# Substitutions in a helical minibinder against ribonuclease VapC

The target is ribonuclease VapC from Hyphomicrobiales, possibly a single domain of the protein. The site is a mostly helical surface with nonpolar side chains and some polar and charged ones. The binder is a 63-residue minibinder that faces it with two helices.

Target sequence: MIDASALLAILLEEPEARNVRGRIASADGPFTSPLAIYETVARLVRLYGMSPQQADAIVRALLKEYGAKIVDVDDTITPHALDALDRYGRGRHPARLNFGDCFAYACARAHDAPLIYKGDDFAKTDLA

Starting binder: SDESIEEDLEATIEEIAQMIKQAIDESDDGDSDDEITSRRLRFLIRLYRRLMRRLREVRRRRQ

Predicted starting complex, target first:
Amino acid sequence: MIDASALLAILLEEPEARNVRGRIASADGPFTSPLAIYETVARLVRLYGMSPQQADAIVRALLKEYGAKIVDVDDTITPHALDALDRYGRGRHPARLNFGDCFAYACARAHDAPLIYKGDDFAKTDLA
Amino acid sequence: SDESIEEDLEATIEEIAQMIKQAIDESDDGDSDDEITSRRLRFLIRLYRRLMRRLREVRRRRQ
């Protein structure tokens, strides 16, 4: 499961970009969620002042480059997201997962897939 | 397939080229935030150059 932090690391050419690209390229069936796309798009809009539609085209082009699929977020994800909130959420655990983090975690768990991310947001979870 | 990858790259490169043209037109109007427009233009040019390199690589593999 490709988190928004991984997509941004690549698009912004952050120091972690090489590692993240290698992890996506080595993944068996890489995928992301509509929520990760939204978060990535929203960040590009804030940084560069482009339209959401322009930013969406860029993010989708990156996903096509890696052959990454987009999986639906349906109600089968909800129990996993609530478990993430309970175990790792802000005010409950040092991991301090926010809304987007809980759903990135949940999508990874629901599909029995590794979470591909940058930084420390998930480092204190069982998906580190 | 390489043919599908080439077509996807060509379409994306055309979209990025239109975004670059729009950013240049906004800069020429002189009413845009120079810092944000400059950051966007630099980002789009880097992305365009990377995609062009990928397209040339794909085209070589098909020959």
């Amino acid at each position: 499961m490709i988190d928004a932090s991984a997509l941004l690391a690549i698009l912004l050419e952050e120091p972690e970009a090489r590692n993240v690209r290698g992890r996506i390229a080595s993944a068996d069936g890489p995928f992301t969620s509509p929520l990760a796309i939204y978060e990535t798009v929203a960040r590009l809009v804030r940084l560069y002042g482009m339209s959401p539609q322009q930013a969406d085209a860029i993010v989708r082009a990156l996903l096509k480059e890696y052959g990454a699929k987009i999986v639906d977020v349906d109600d089968t994800i909800t129990p996993h997201a609530l478990d993430a909130l309970d175990r790792y959420g802000r005010g409950r655990h040092p991991a301090r997962l926010n809304f987007g983090d809980c759903f990135a975690y949940a999508c990874a768990r629901a599909h029995d897939a590794p979470l591909i991310y940058k930084g420390d947001d998930f480092a204190k979870t069982d998906l580190a | 397939s390489d043919e599908s990858i080439e077509e996807d790259l060509e379409a994306t490169i055309e979209e990025i080229a239109q975004m670059i043209k729009q950013a240049i037109d906004e800069s020429d109007d002189g009413d845009s935030d120079d810092e944000i427009t400059s950051r966007r233009l630099r980002f789009l040019i880097r992305l365009y150059r990377r995609l062009m390199r990928r397209l040339r690589e794909v085209r070589r593999r098909r020959q």

Binder helix 1 lies along target Q54, I58 and A61, while helix 2 reaches across target L11, E13, Y48, M50, I58 and E65. All structures and binding outcomes here are computational estimates, and none has been measured. Each mutant is compared with the incumbent, the best design so far, and substitutions always refer to the binder.

## Mutant 1: R40->Y, L47->S

What R40->Y with L47->S does, basically, is reduce predicted binding sharply. The mutant cannot be placed reliably on the target. In the starting design, helix 2 residue R40 hydrogen-bonds to the backbone of target Y48 and rests against target Y48 and M50, while binder L47 meets target I58. Tyrosine lacks arginine's flexible reach and serine offers little nonpolar surface, so either could be responsible.

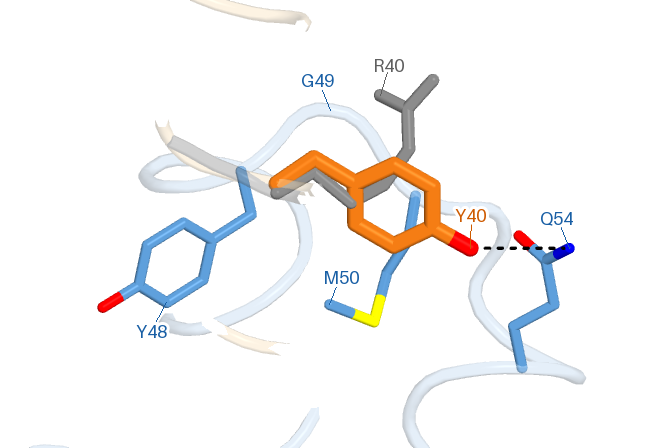
R40->Y beside target Y48, G49, M50 and Q54, with the old side chain gray, the new one orange and target residues blue. Each close-up shows one of several predicted models, with close polar atoms joined by dashes; the text counts only contacts that most of the models share.

## Mutant 2: D8->H, M19->F, I24->E, D29->N

Variant D8->H, M19->F, I24->E, D29->N -> predicted affinity gain. All are in helix 1. D8 only grazes target K64, whereas H8 hydrogen-bonds to the backbone of target A61 and lies against target A61, K64 and E65. F19 keeps the methionine's contacts with target Q54 and I58 and adds A57. Positions 24 and 29 stay clear of the target. The rings plausibly cover more of the target helix, though no substitution is tested alone. This mutant becomes the incumbent.

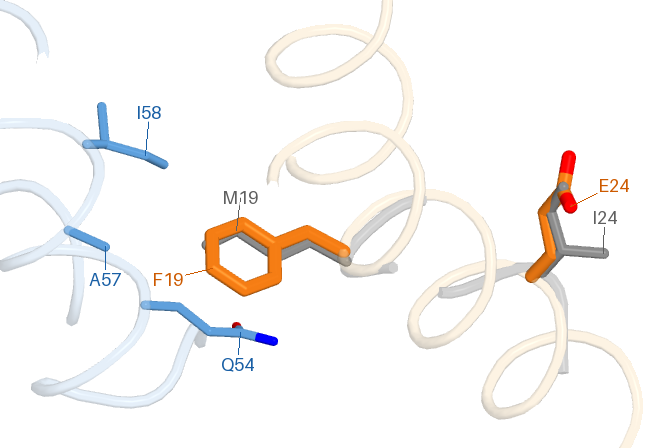
M19->F and I24->E, shown with target Q54, A57 and I58.

## Mutant 3: H8->N, Q22->M, L44->W, L51->F

All told, the H8->N, Q22->M, L44->W, L51->F variant is predicted to bind more weakly. N8 retains only target K64, and M22 cannot make the hydrogen bond that Q22 forms with target Q54. On helix 2, W44 gains contact with target M50, Q54 and I58, but binder F19 loses I58, and F51 merely brushes the surface. The added bulk apparently fails to repay the lost hydrogen bonds.

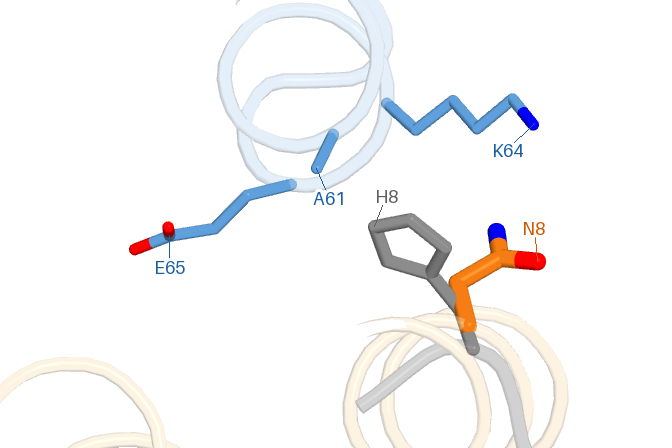
H8->N next to target A61, K64 and E65.

## Mutant 4: F19->L, I36->L, F43->M, L51->F

F19->L, I36->L, F43->M and L51->F, when placed in the incumbent, shift predicted binding very unfavorably. On helix 2, F43 spans target L11, Y48, M50 and I58, but M43 reaches only Y48. L19 keeps only target Q54, and binder I16 also loses I58. L36 adds target G49 to its Y48 contact, and F51 remains peripheral. Thinner coverage of the nonpolar patch around target I58 is a likely cause.

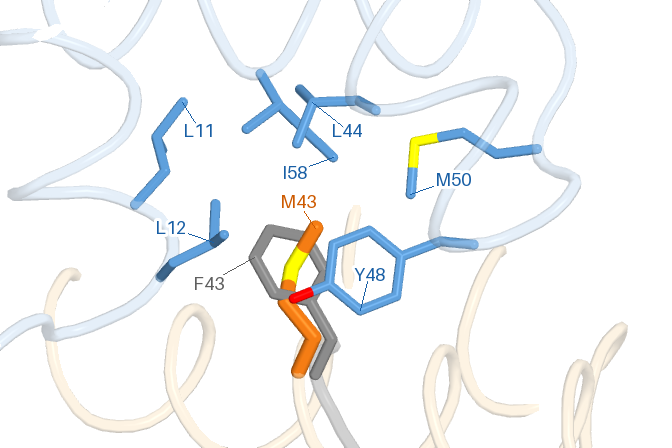
F43->M among target L11, L12, L44, Y48, M50 and I58.

## Mutant 5: Q22->E, R50->Y

The Q22->E, R50->Y variant is thought to leave this binder less able to bind the target. E22 still hydrogen-bonds to target Q54. On helix 2, Y50 replaces a salt bridge to target E65 with a hydrogen bond, and removes a positive charge near target R21. The ion pair may be worth more than that relief from repulsion, although the new charge at 22 could also cost something.

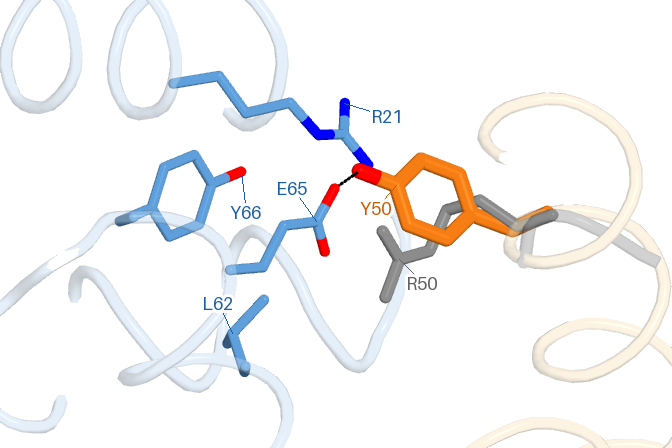
R50->Y with target R21, L62, E65 and Y66.

## Mutant 6: R46->Y, R54->A

What R46->Y with R54->A does, basically, is cut modelled binding by a wide margin. Y46 keeps the arginine's contact with target loop residue E13 and adds a hydrogen bond to it. A54, further along helix 2, is short and uncharged, so the salt bridge to target E65 disappears. Binder F19 also slips off target I58. The lost ion pair is a reasonable suspect, but it is not isolated.

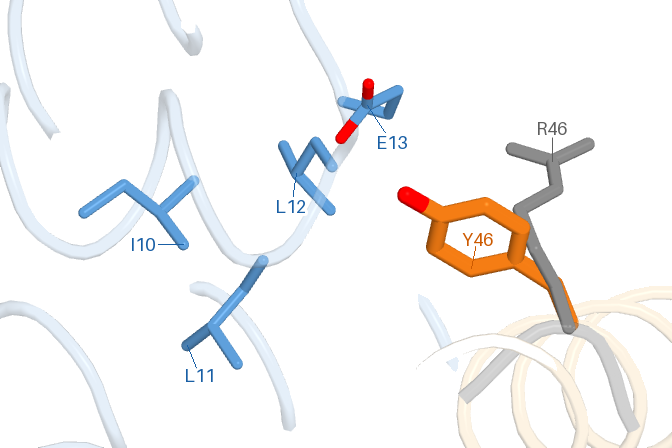
R46->Y near target I10, L11, L12 and E13.

## Mutant 7: T12->S, F19->V, L51->I, R54->L

Variant T12->S, F19->V, L51->I, R54->L -> large predicted affinity loss. No trustworthy bound structure emerges. In the incumbent, T12 sits against target A61, F19 covers target Q54, A57 and I58, and R54 pairs with target E65, which L51 hardly reaches. The mutant shrinks both helix 1 side chains and removes the charge, so several losses may add up.

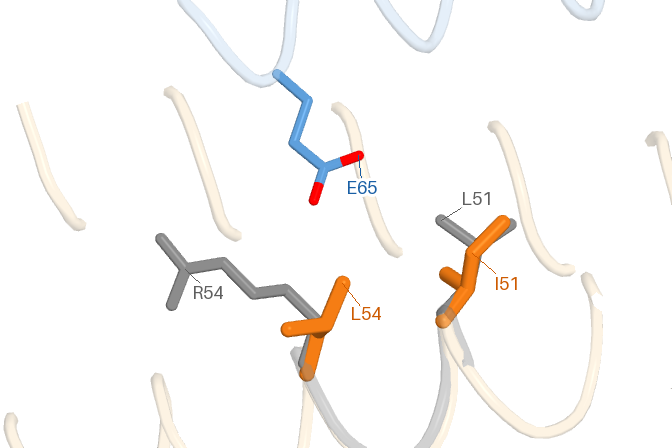
R54->L and L51->I near target E65, with the mutant laid onto the earlier design's pose.

## Mutant 8: F19->I, I36->F

All told, the F19->I, I36->F variant is expected to bind far more weakly. Its position on the target is uncertain. Isoleucine at 19 is shorter than the ring that covers target Q54, A57 and I58, and phenylalanine at 36 puts more bulk where isoleucine meets target Y48. Both positions stay hydrophobic, which suggests that shape matters at one or both.

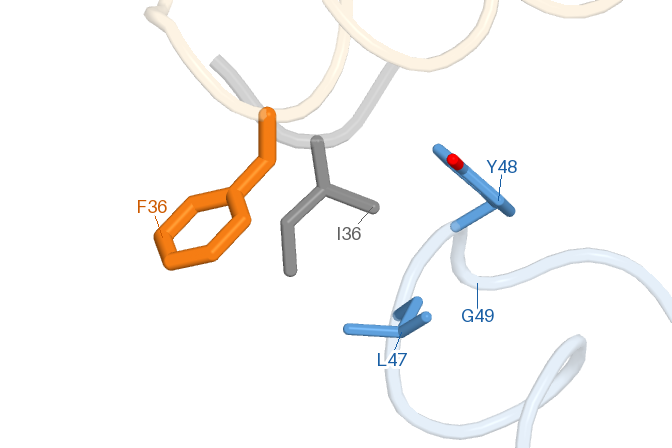
I36->F beside target L47, Y48 and G49.

## Mutant 9: R40->Y, F43->M

R40->Y and F43->M, when placed in the incumbent, move predicted binding steeply downward. The model finds no dependable binding arrangement. The mutant gives up the arginine that hydrogen-bonds to the backbone of target Y48 and G49, and the ring that spans target L11, Y48, M50 and I58. These residues are a helical turn apart, so changing both probably loosens the hold on the same part of the site.

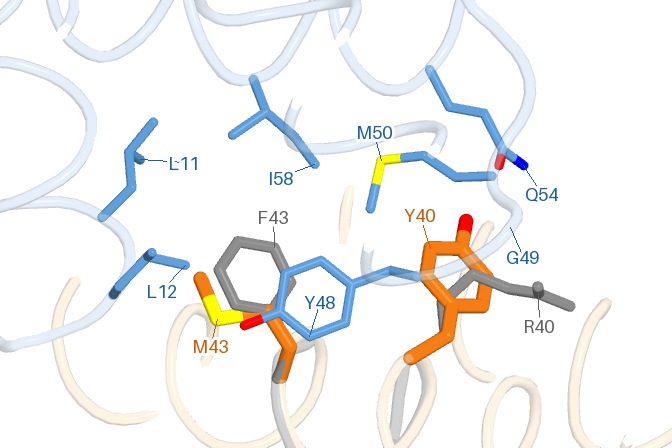
F43->M and R40->Y, laid onto the earlier design's pose, with target L11, L12, Y48, G49, M50, Q54 and I58.

## Mutant 10: F19->Y, F43->M

The F19->Y, F43->M variant is predicted to leave the binder less able to engage the target. M43 again touches only target Y48, Y19 touches only target Q54, and binder R46 loses target E13. Methionine seems a poor stand-in for the broad ring at 43. The drop is smaller than in mutant 9, which is consistent with R40 helping, though position 19 also differs.

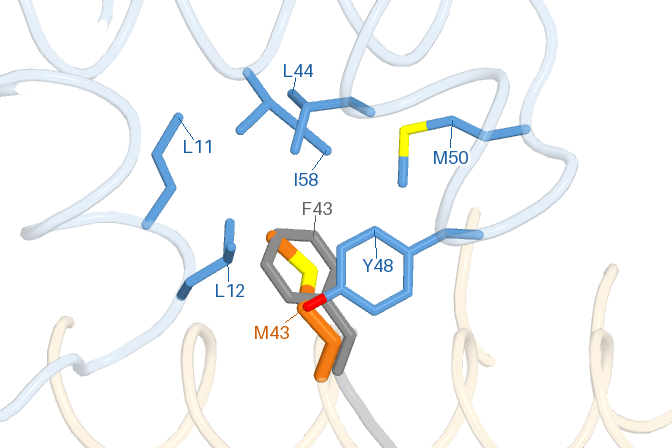
F43->M surrounded by target L11, L12, L44, Y48, M50 and I58.

## Mutant 11: F19->Y, L51->K

What F19->Y with L51->K does, basically, is leave predicted binding about as it was. With F43 present, Y19 reaches target Q54 and I58, though not A57. K51 turns a glancing contact with target E65 into a salt bridge, while binder I16 loses target I58. Gains and losses may cancel, or E65 may already be well served by binder R50 and R54. The incumbent stays.

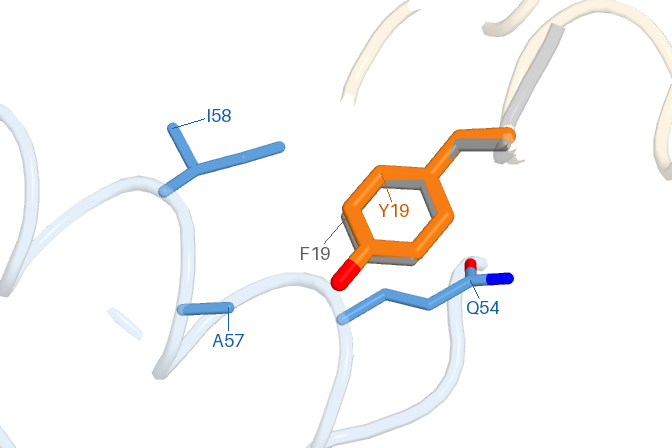
F19->Y against target Q54, A57 and I58.

## Mutant 12: R39->K, R46->K

Variant R39->K, R46->K -> approximate parity in predicted affinity. K39 lies against target Y48 as the arginine does, while K46 only skims target E13. Lysine preserves the positive charge and a long aliphatic stem, which appears sufficient at these helix 2 positions. Neither substitution is carried forward.

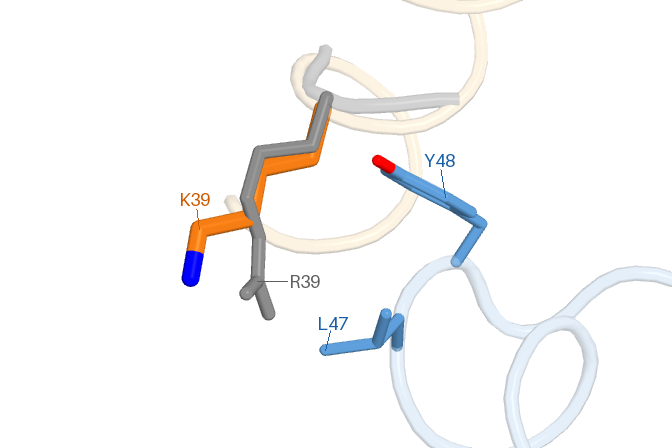
R39->K beside target L47 and Y48.

## Mutant 13: I16->V, F19->Y

All told, the I16->V, F19->Y variant binds about the same in the model. The shorter V16 loses target I58, while Y19 holds target Q54 and I58. The I16 contact thus seems dispensable here, and the incumbent is unchanged. Tyrosine at 19 now appears in two neutral mutants, which points toward F43->M as the main liability in mutant 10.

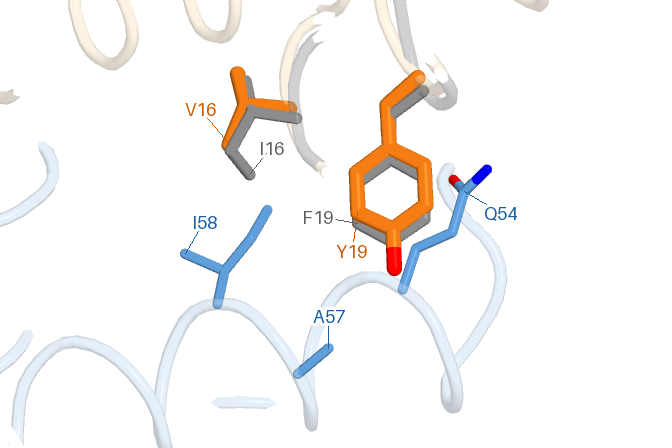
F19->Y and I16->V with target Q54, A57 and I58.

## Mutant 14: R40->I, L44->F

R40->I and L44->F, when placed in the incumbent, push computed binding far in the unfavorable direction. The complex is not predicted with confidence. The isoleucine side chain cannot donate R40's hydrogen bonds to the backbone of target Y48 and G49. Binder L44 has only slight contact with target I58, and a ring there might crowd its neighbors, so the blame cannot be divided.

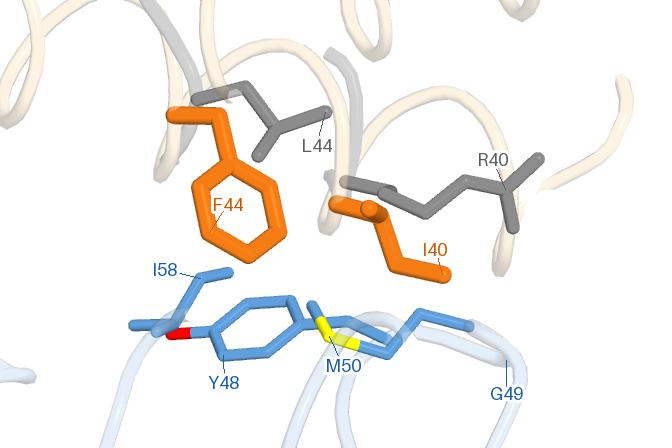
R40->I and L44->F, laid onto the earlier design's pose, near target Y48, G49, M50 and I58.

## Mutant 15: T12->E, E15->D

The T12->E, E15->D variant is expected to leave the binder less capable of binding. E12 still touches target A61, but binder H8, a turn away on helix 1, loses both its hydrogen bond and its packing with that residue. D15 gives up a faint contact with target A57. A larger, charged side chain facing the small, nonpolar A61 may disturb the local fit.

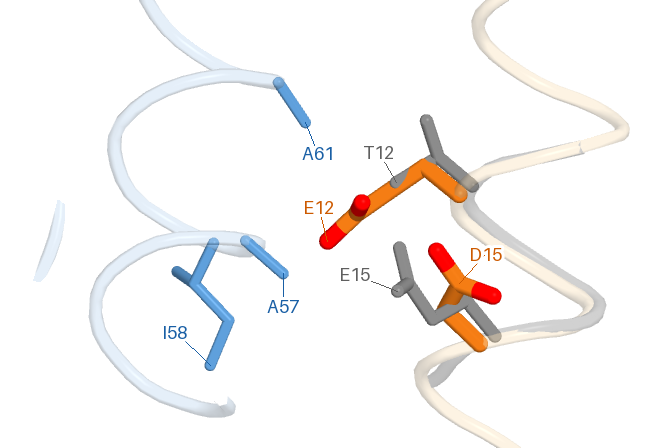
T12->E and E15->D opposite target A57, I58 and A61.

## Mutant 16: I36->L, L44->Q, R50->K, R54->Q

What I36->L, L44->Q, R50->K and R54->Q do, basically, is reduce predicted binding severely. No convincing docked arrangement is found. Both arginines that pair with target E65 are replaced, and only the lysine keeps a charge. The mutant also reshapes the contact with target Y48 and puts a polar group near target I58. Weaker pairing with E65 would fit mutants 5 to 7, but is only one candidate.

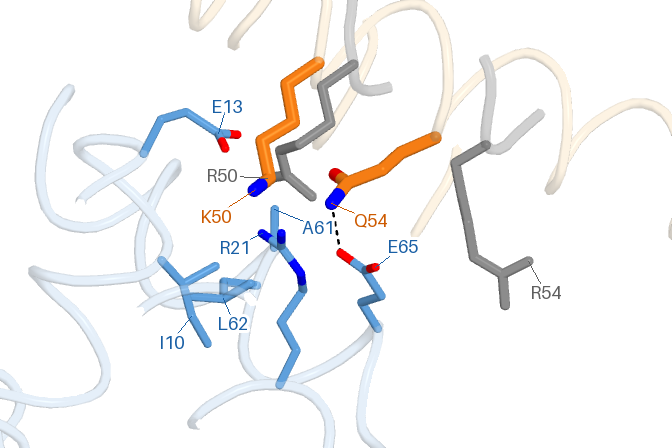
R50->K and R54->Q with target I10, E13, R21, A61, L62 and E65.

## Mutant 17: F43->Y, L47->D

Variant F43->Y, L47->D -> large loss of predicted affinity. The binding mode is left unresolved. In the incumbent, both residues contact target I58, and F43 also meets target L11, Y48 and M50. Burying a hydroxyl and a carboxylate against this largely nonpolar surface would mean shedding water with little in return, which may explain the result.

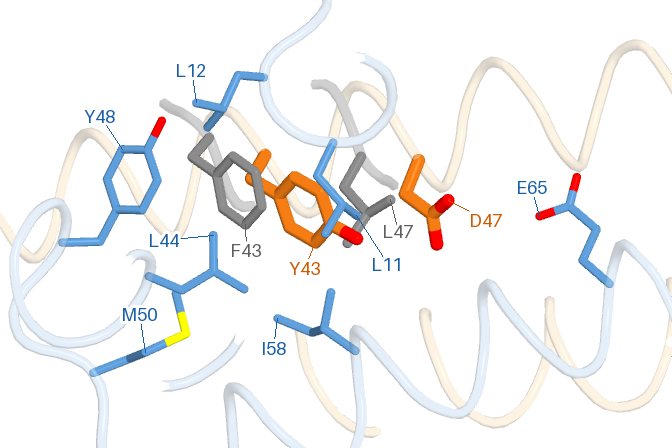
F43->Y and L47->D, laid onto the earlier design's pose, with target L11, L12, L44, Y48, M50, I58 and E65.

## Mutant 18: E15->M, Y48->R

All told, the E15->M, Y48->R variant is predicted to bind more strongly. On helix 1, E15 hardly reaches target A57, whereas M15 settles against target A57 and I58, and binder F19 gives up A57. Binder position 48 makes no lasting target contact before or after. A flexible nonpolar side chain on a nonpolar patch is the likelier explanation, although an indirect effect of R48 is possible. This mutant becomes the incumbent.

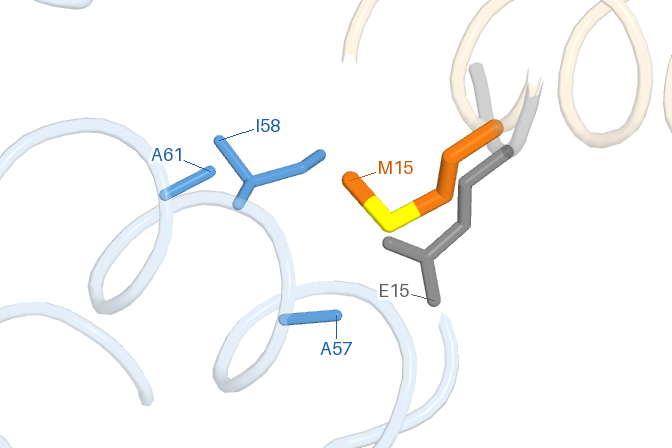
E15->M beside target A57, I58 and A61.

## The resulting design

The best design is mutant 18, which carries D8->H, E15->M, M19->F, I24->E, D29->N and Y48->R. It has a confidently modelled interface and is predicted to bind better than the starting design.

Final binder: SDESIEEHLEATIEMIAQFIKQAEDESDNGDSDDEITSRRLRFLIRLRRRLMRRLREVRRRRQ

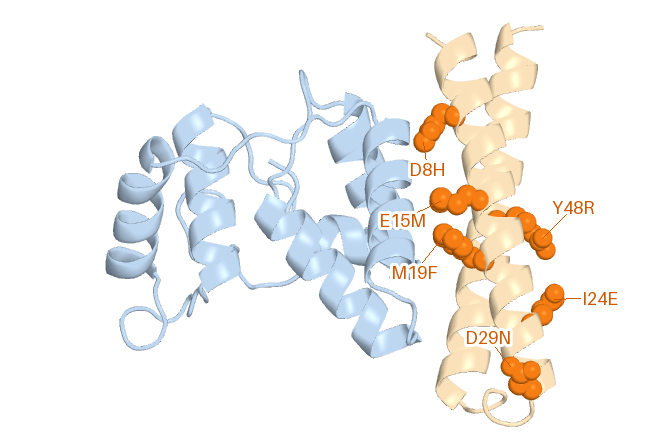
The whole final complex, with the target pale blue, the binder pale orange and side chains that differ from the start as orange spheres.

## What this target wants from a binder

The predictions favor nonpolar coverage of target A57, I58 and the neighboring L11, Y48 and M50. On binder helix 1, that means methionine at 15 and an aromatic ring at 19, with tyrosine tolerated when F43 is present. On helix 2, it means keeping I36, F43 and L47.

Around this patch, the predictions favor binder H8 and R40 for hydrogen bonds to the target backbone, a compact T12 facing target A61, Q22 for target Q54, and R50 and R54 for salt bridges with target E65. Lysine appears acceptable at binder 39, 46 and 51, and valine at 16, without a predicted gain.

Because substitutions always come in groups, these preferences are inferences. The predictions argue against smaller aliphatic side chains at binder 19 or 43, polar ones at 47, a carboxylate at 12, and removing the charge at 40, 50 or 54.